# A minibinder for an LprI family protein, substitution by substitution

Target, a lysozyme inhibitor LprI family protein from Pantoea (possibly one domain of it): MYGSQKKLGEQYAGIVVDTQRNWLKFRDGQCHLEAFAAKEGSNPYDFTTNLCIYRMDTERTAVLKLLPY

Starting design, a minibinder: DKSLEELLKEIIKIAKKMAKGPKIDKKLLDEVLEIANQIHKIVVAEGIKSENFDELFKNMSKLIKNHDSPEAMKILRKIIKLLEKALKEVKAQ

Every structure and every binding outcome below was computed, the outcomes being interface scores taken from predicted structures; nothing was measured.

## Helices 2 and 3 over target Leu51 and Tyr54

Trial 1 made the substitutions L29E/D30K/F57Y/I64A in the starting design, the first baseline. Predicted affinity fell sharply, and the baseline stayed. In it, helix 3's Ile64 touched target Phe47, Asn50, Leu51 and Tyr54, Phe57 lay against target Phe47, and helix 2's Asp30 hydrogen-bonded to target Tyr54. The variant had no reliable placement on the target, so its contacts are unknown. Alanine is much smaller than isoleucine, which may have cost contact, but the four changes cannot be separated.

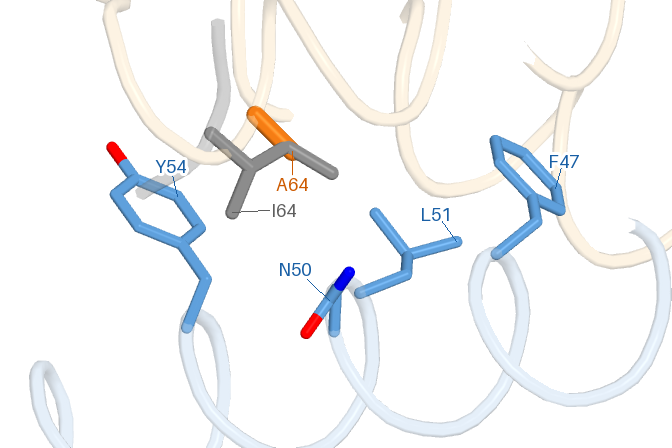
Close-up of I64A with target Phe47, Asn50, Leu51 and Tyr54, the old side chain in gray, the new one in orange and the target's residues in blue. The close-ups each come from a single predicted structure, whose polar contacts are dashed; the discussion ignores those that don't recur across predictions.

Trial 2 tested K26V/L33F, both on helix 2. Predicted binding was essentially unchanged, and the baseline was kept. Lys26 had hydrogen-bonded to target Tyr54, and Val26 made no lasting contact. Phe33 touched target Leu51 and Tyr54, just as Leu33 had. Phenylalanine is as nonpolar as leucine, which may be why the exchange was tolerated.

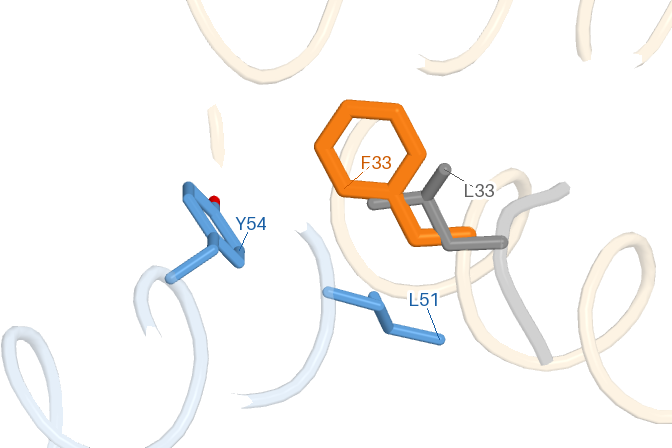
Close-up of L33F with target Leu51 and Tyr54.

Trial 3 combined A36F on helix 2 with S61M on helix 3. It scored below the baseline in predicted binding and was not carried forward. Ala36 had only grazed target Phe47, while Ser61 had hydrogen-bonded to target Asn50. The model could not settle where the variant binds, so the new contacts are unknown. Methionine's nonpolar side chain could not replace serine's hydrogen bond, a possible reason for the drop, though the much bulkier Phe36 arrived with it.

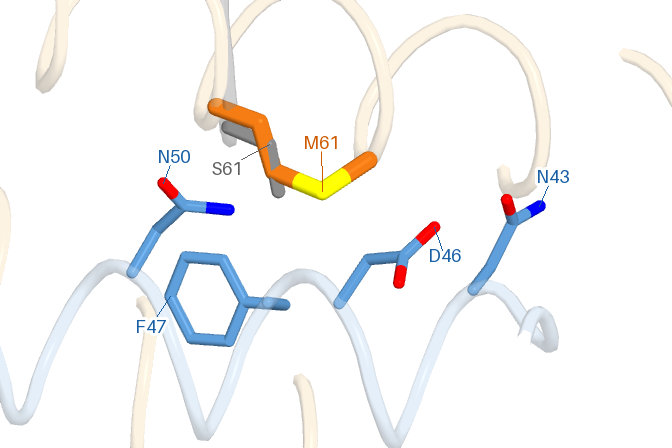
Close-up of S61M with target Asn43, Asp46, Phe47 and Asn50.

Trial 4 paired E55Q on helix 3 with H67P in the loop after it. The prediction hardly moved, so the baseline stood. Residue 55 had no lasting contact with the target before or after. His67 had rested on target Tyr54; Pro67 did not, and Ile64 also lost its contact with target Phe47. The contacts alone would suggest a loss, and they do not explain why none was predicted.

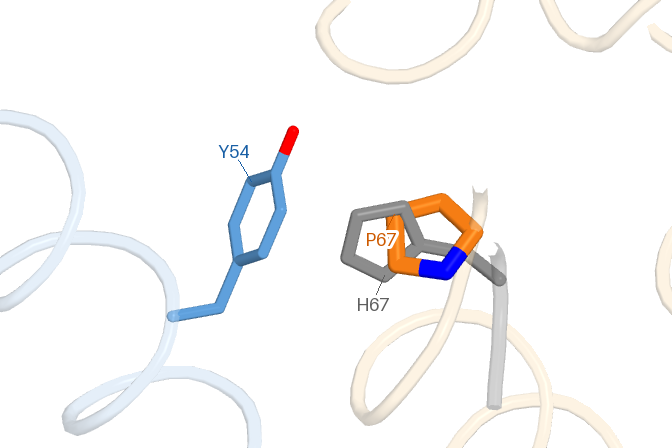
Close-up of H67P with target Tyr54.

## Helix 2 and position 57 over target Phe47

Trial 5 tried L29F/L33F/A36S/F57D. Predicted binding was about level with the baseline, which was retained. Phe29 now lay on target Tyr54, which Leu29 had only grazed. Phe33 exchanged target Tyr54 for Phe47 while keeping Leu51, and Ser36 touched target Phe47 as faintly as alanine had. Asp57 reached target Asn43 and Pro44 as well as Phe47. Nearby, binder Asp54 gained a further hydrogen bond and packing at target Asn43, and Lys58 also met that residue, while Lys65 left target Asn50. Gains and losses may have offset each other.

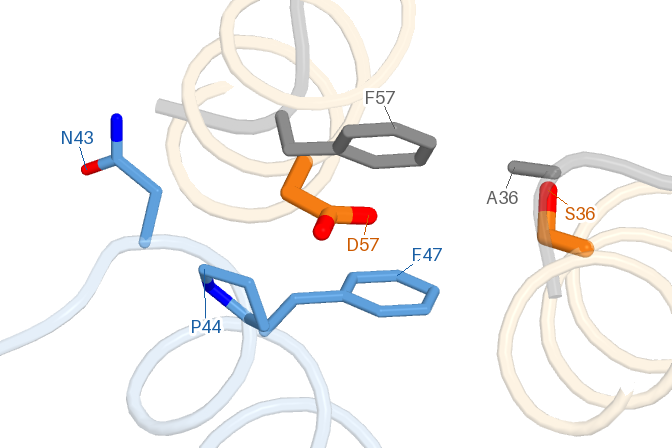
Close-up of F57D and A36S with target Asn43, Pro44 and Phe47.

Trial 6 introduced D30P/N37H on helix 2. The pair was predicted to impair binding, and the baseline remained in place. Asp30 had hydrogen-bonded to target Tyr54, and Asn37 had sat against target Leu51. No trustworthy docked arrangement emerged for the variant. Proline's side chain cannot form a hydrogen bond like aspartate's, but whether that mattered, or whether His37 did, is left open.

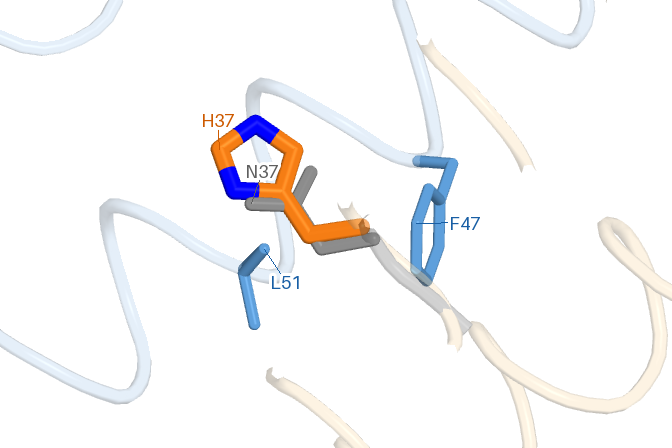
Close-up of N37H with target Phe47 and Leu51.

Trial 7 carried L29K/L33Q/A36M/F57K. It scored far below the baseline in predicted binding and was dropped. The baseline's Leu33 covered target Leu51 and Tyr54, Phe57 covered target Phe47, and Leu29 and Ala36 made only marginal contact. The variant's position on the target was too uncertain to read. Gln33 is polar where leucine had met nonpolar Leu51, a plausible handicap, although it was only one of four changes.

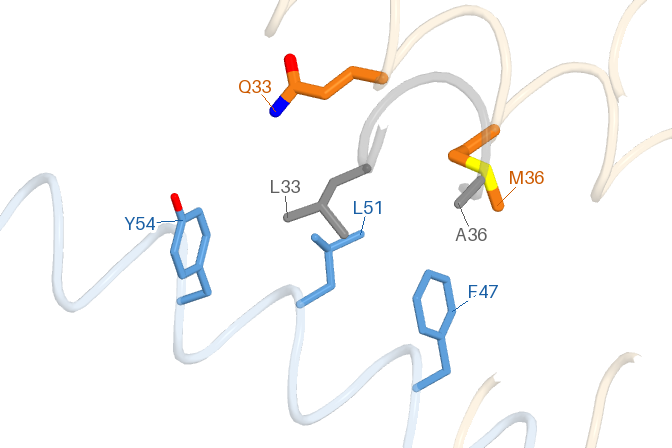
Close-up of L33Q and A36M, with the variant laid onto the earlier design's pose, beside target Phe47, Leu51 and Tyr54.

## Target Asn50 and the end of helix 3

Trial 8 tested K65Q near the end of helix 3 together with H67Y in the loop. Predicted affinity was practically the same, and the baseline was kept. Lys65 had rested on target Asn50; Gln65 did so too and added a hydrogen bond. Tyr67 maintained histidine's contact with target Tyr54. Both substitutions preserved the local contacts, which fits the flat result.

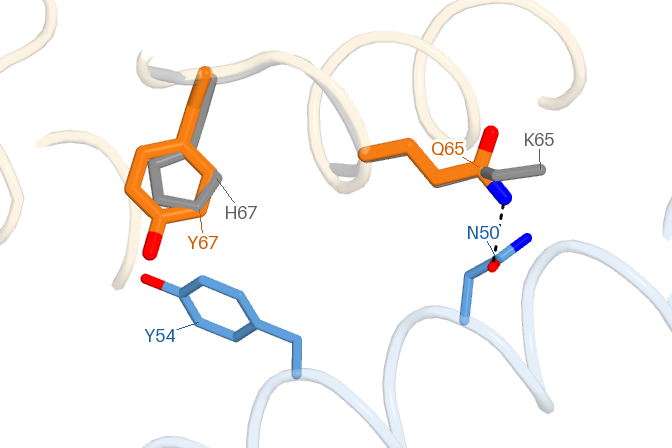
Close-up of K65Q and H67Y with target Asn50 and Tyr54.

Trial 9 joined F57I and S61H, both on helix 3. Predicted binding was greatly reduced, and the baseline stayed. Phe57 had lain on target Phe47, and Ser61 had hydrogen-bonded to target Asn50. What replaced those contacts is unknown, because the variant's pose could not be trusted. Histidine is larger than serine and may have crowded this spot, but Ile57 could equally have contributed.

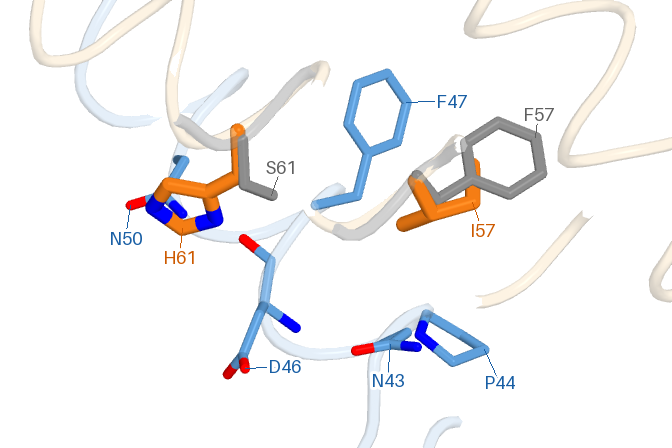
Close-up of S61H and F57I, with the variant laid onto the earlier design's pose, beside target Asn43, Pro44, Asp46, Phe47 and Asn50.

Trial 10 made L33T/H40Y/S61Y/H67F, spread over both helices and the loop. Predicted affinity fell by a large margin, leaving the baseline as it was. Leu33 had covered target Leu51 and Tyr54, His40 target Pro44 and Phe47, and His67 target Tyr54, while Ser61 had bonded to target Asn50. The variant again lacked a dependable pose. Thr33 is smaller and more polar than leucine, which may have hurt at target Leu51, but no single change can be blamed.

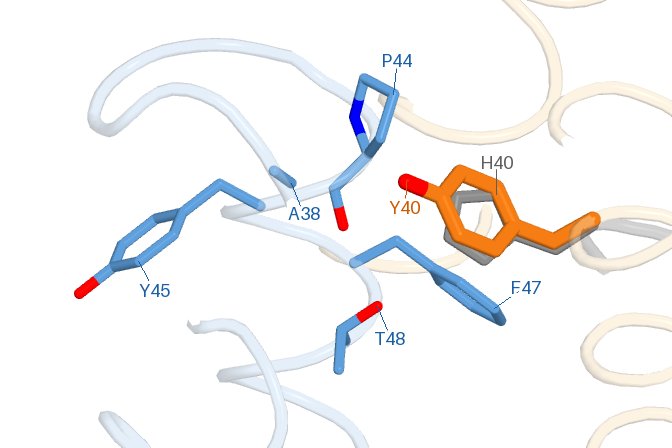
Close-up of H40Y, with the variant laid onto the earlier design's pose, beside target Ala38, Pro44, Tyr45, Phe47 and Thr48.

## Helix 3 over target Asn43, Pro44 and Phe47

Trial 11 tested D54G/M60F on helix 3. Predicted binding did not noticeably change, and the baseline was retained. Residue 54 hydrogen-bonded to target Asn43 through its backbone, and glycine preserved that bond. Phe60 stayed against target Phe47, as Met60 had. Both residues at position 60 are nonpolar, which is consistent with an even exchange.

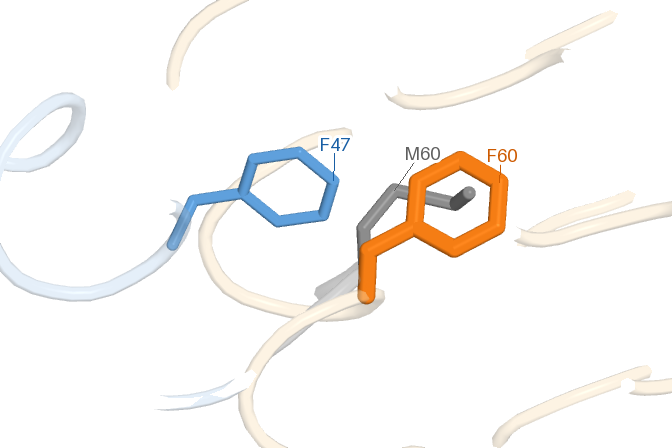
Close-up of M60F with target Phe47.

Trial 12 combined F57L on helix 3 with H67I in the loop. The pair was predicted to improve binding by a large margin and became the new baseline. Leu57 touched target Asn43 and Pro44 as well as Phe47, and Ile67 kept histidine's contact with target Tyr54. Binder Asp54 gained another hydrogen bond and packing at target Asn43, where Lys58 also made contact. Nonpolar Leu57 suits Pro44 and Phe47, but that cannot be the full reason: Trial 5 made the same new contacts around Asn43 without a predicted gain. Nor can Leu57 and Ile67 be credited separately.

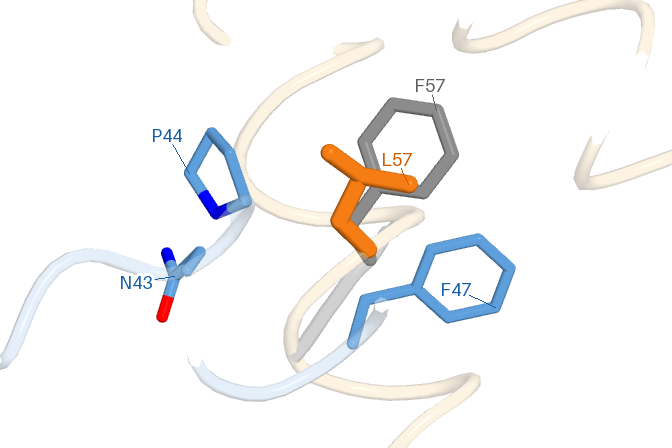
Close-up of F57L with target Asn43, Pro44 and Phe47.

Trial 13 added H40V on helix 2 and M60L on helix 3 to that design. It scored below the baseline in predicted binding, so neither substitution was carried forward. Val40 still covered target Pro44 and Phe47, and Leu60 still met Phe47. Ala36 now reached target Phe47, and Val44 reached target Ala37 and Ala38. Against this, Leu29 and Asp30 lost their contacts with target Tyr54, and binder Asp54 no longer packed against target Asn43. That last loss may have contributed.

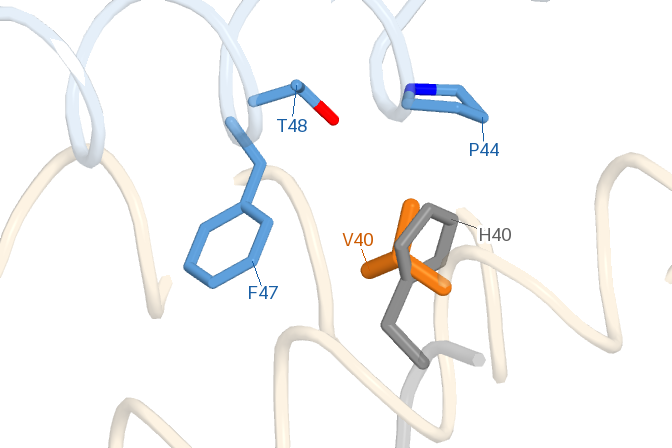
Close-up of H40V with target Pro44, Phe47 and Thr48.

Trial 14 tested E34K/H40V/L57F/M60L on the same baseline. Predicted affinity rose plainly, and all four substitutions were carried into a new baseline. Val40 and Leu60 kept the contacts of the residues they replaced, and the returning Phe57 held leucine's contacts with target Asn43, Pro44 and Phe47. Ala36 and Val44 again gained contacts with target Phe47 and with Ala37 and Ala38. Leu29 and Asp30 again let go of Tyr54, and Lys65 lost its packing on Asn50. Position 34 never made lasting contact. Compared with Trial 13, E34K and L57F together accompanied the turn to a predicted gain; which one mattered is unresolved.

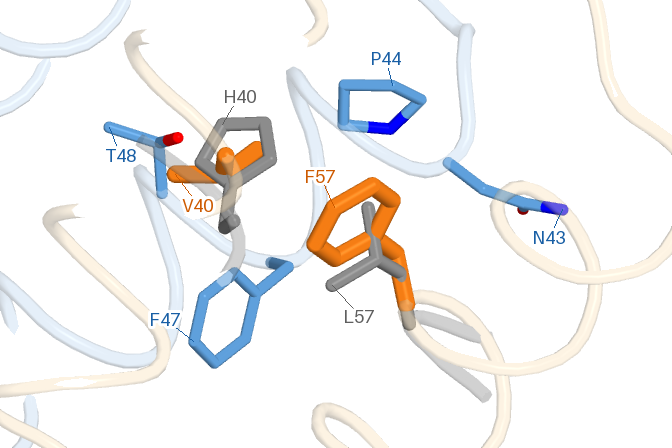
Close-up of L57F and H40V with target Asn43, Pro44, Phe47 and Thr48.

## Both binder helices, from target Ala37 to Tyr54

Trial 15 introduced L33M/F57N/L60E/K65E. It was predicted to impair binding severely, and the baseline stayed. The whole binder shifted on the target. Met33 moved from target Leu51 and Tyr54 to Asn43, Pro44 and Phe47, and Asn57 only brushed Phe47 and Leu51. Glu60 still touched target Phe47, while Glu65 lost lysine's faint contact with Asn50. Glutamate's charge suits nonpolar Phe47 poorly, one possible reason among several.

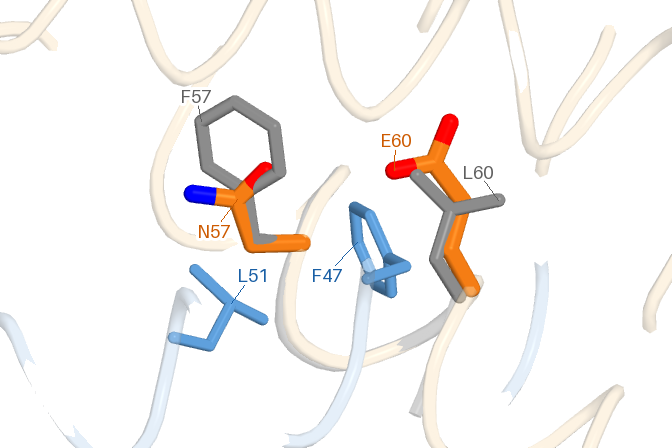
Close-up of F57N and L60E, with the old binder laid onto the new pose, beside target Phe47 and Leu51.

Trial 16 tried L29S/L33V/L60F/K65R. Predicted binding was reduced, so the baseline was kept. Val33 held on to target Leu51 but lost Tyr54, and Ser29 gave up leucine's slight touch on Tyr54. Phe60 remained against target Phe47, and Arg65 grazed Asn50 much as lysine had. Valine is smaller than leucine, which may explain the lost reach, though not necessarily the whole drop.

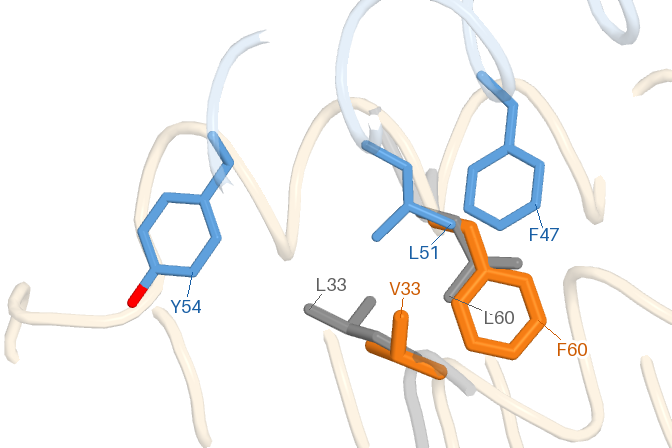
Close-up of L33V and L60F with target Phe47, Leu51 and Tyr54.

Trial 17 combined L29I/V44F on helix 2 with D54T/F57I on helix 3. Predicted affinity dropped heavily, and the baseline stood. Thr54 kept only the backbone hydrogen bond to target Asn43, losing aspartate's other bond and its packing. Ile57 touched Asn43 but no longer Pro44 or Phe47. Phe44 met target Ala38 and Pro44 but lost Ala37, and Ser61 lost its bond to Asn50. Ile29 changed little, while Asp30 regained Tyr54 and Lys65 regained Asn50. The losses on helix 3 fit the result, without showing which counted most.

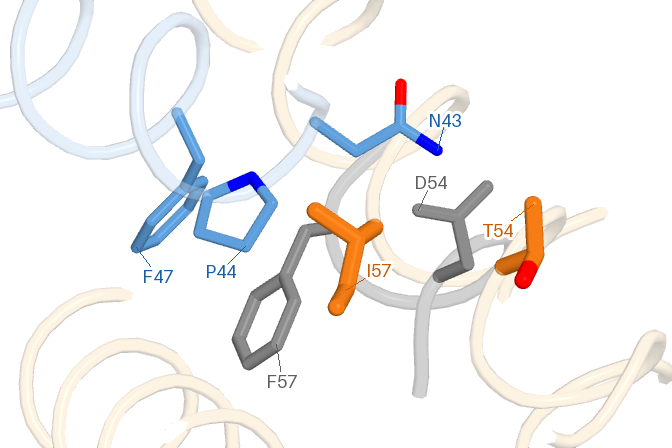
Close-up of F57I and D54T with target Asn43, Pro44 and Phe47.

Trial 18 placed L29P/L33K/N37D/V44I along helix 2. It scored below the baseline in predicted binding and was set aside. Lys33 still touched target Leu51 and Tyr54, Asp37 still touched Leu51, and Ile44 added Pro44 to its contacts with Ala37 and Ala38. Only Leu29's faint contact with Tyr54 disappeared. The contact changes therefore explain little; charged Lys33 beside nonpolar Leu51 is one possible cost.

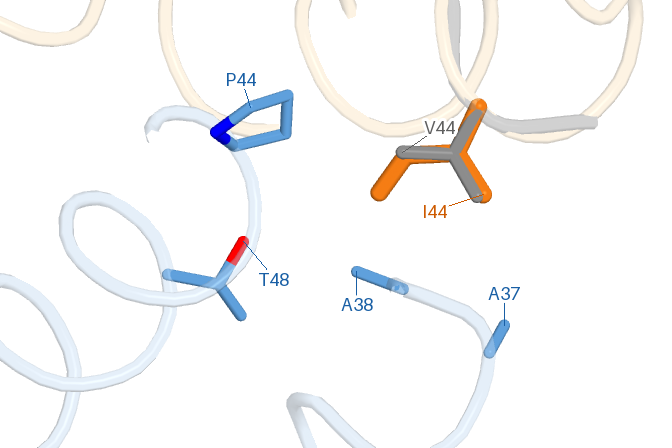
Close-up of V44I with target Ala37, Ala38, Pro44 and Thr48.

Trial 19 tested N37F/V40F, also on helix 2. Predicted binding was far below the baseline, which remained unchanged. Phe37 kept its contact with target Leu51, and Phe40 added target Ala38 and Thr48 to Pro44 and Phe47. More contact thus came with a worse prediction. Both new side chains are much larger than the old, so crowding is a reasonable guess.

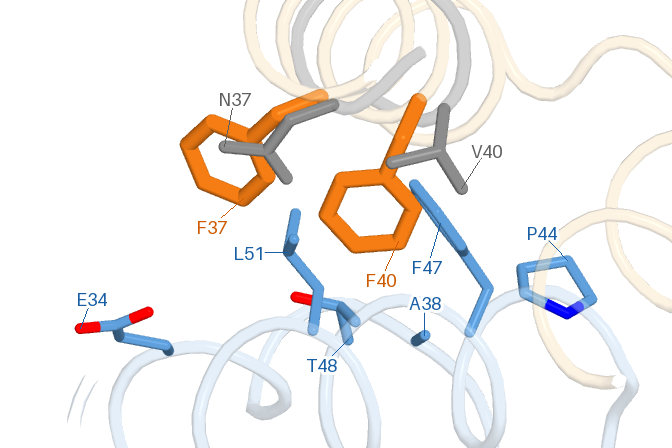
Close-up of V40F and N37F with target Glu34, Ala38, Pro44, Phe47, Thr48 and Leu51.

The overall best was the design from Trial 14, predicted to bind far better than the start, from which it differs by E34K/H40V/M60L/H67I: DKSLEELLKEIIKIAKKMAKGPKIDKKLLDEVLKIANQIVKIVVAEGIKSENFDELFKNLSKLIKNIDSPEAMKILRKIIKLLEKALKEVKAQ

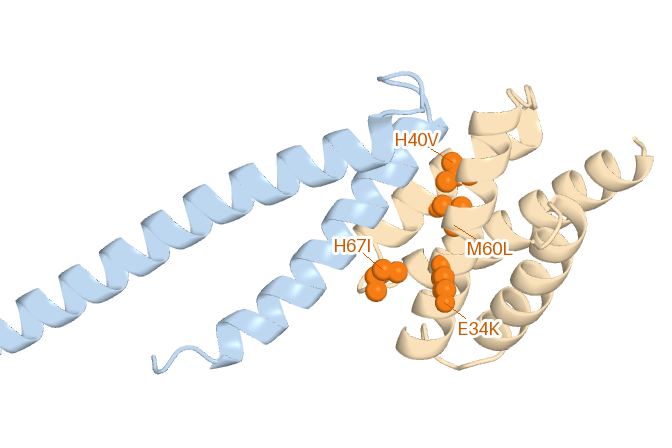
The whole final complex, with the target in pale blue, the binder in pale orange and the side chains that differ from the start as orange spheres.

## What this target wants from a binder

The predictions favor two binder helices gripping a largely nonpolar strip of the target, centered on Phe47 and flanked by Pro44, Leu51 and Tyr54, with polar contacts at Asn43 and Asn50.

On helix 3, position 57 favors leucine or phenylalanine. Isoleucine appeared only in sets with large predicted losses, so being nonpolar may not be enough, and aspartate was tolerated in one early combination. Position 60 favors a nonpolar side chain: leucine is in the best design, and phenylalanine was neutral in one set but part of a loss in another. Ile64 is best kept, since its one replacement, alanine, came in a poor set. Ser61 also looks worth keeping, as every larger replacement accompanied a predicted loss.

Asp54 is a good choice beside target Asn43. Its backbone bond survived glycine and threonine, but its further contacts did not survive threonine. Lys58 also meets Asn43, though it was never varied.

On helix 2, position 33 favors leucine; phenylalanine was tolerated early, whereas polar, charged or smaller residues all came with losses. Asn37 and Val44 are safest unchanged, and position 40 suits valine better than a large aromatic. Ala36 should probably stay small.

The edges are more forgiving. Position 67 accepted several residues, and isoleucine is in the best design. The hydrogen bonds from Lys26 and Asp30 to target Tyr54 seem dispensable.

What to avoid is charge against Phe47 or Leu51, and bulk added only to touch more of the target. Most substitutions were tested together, so these are leanings to be checked one at a time.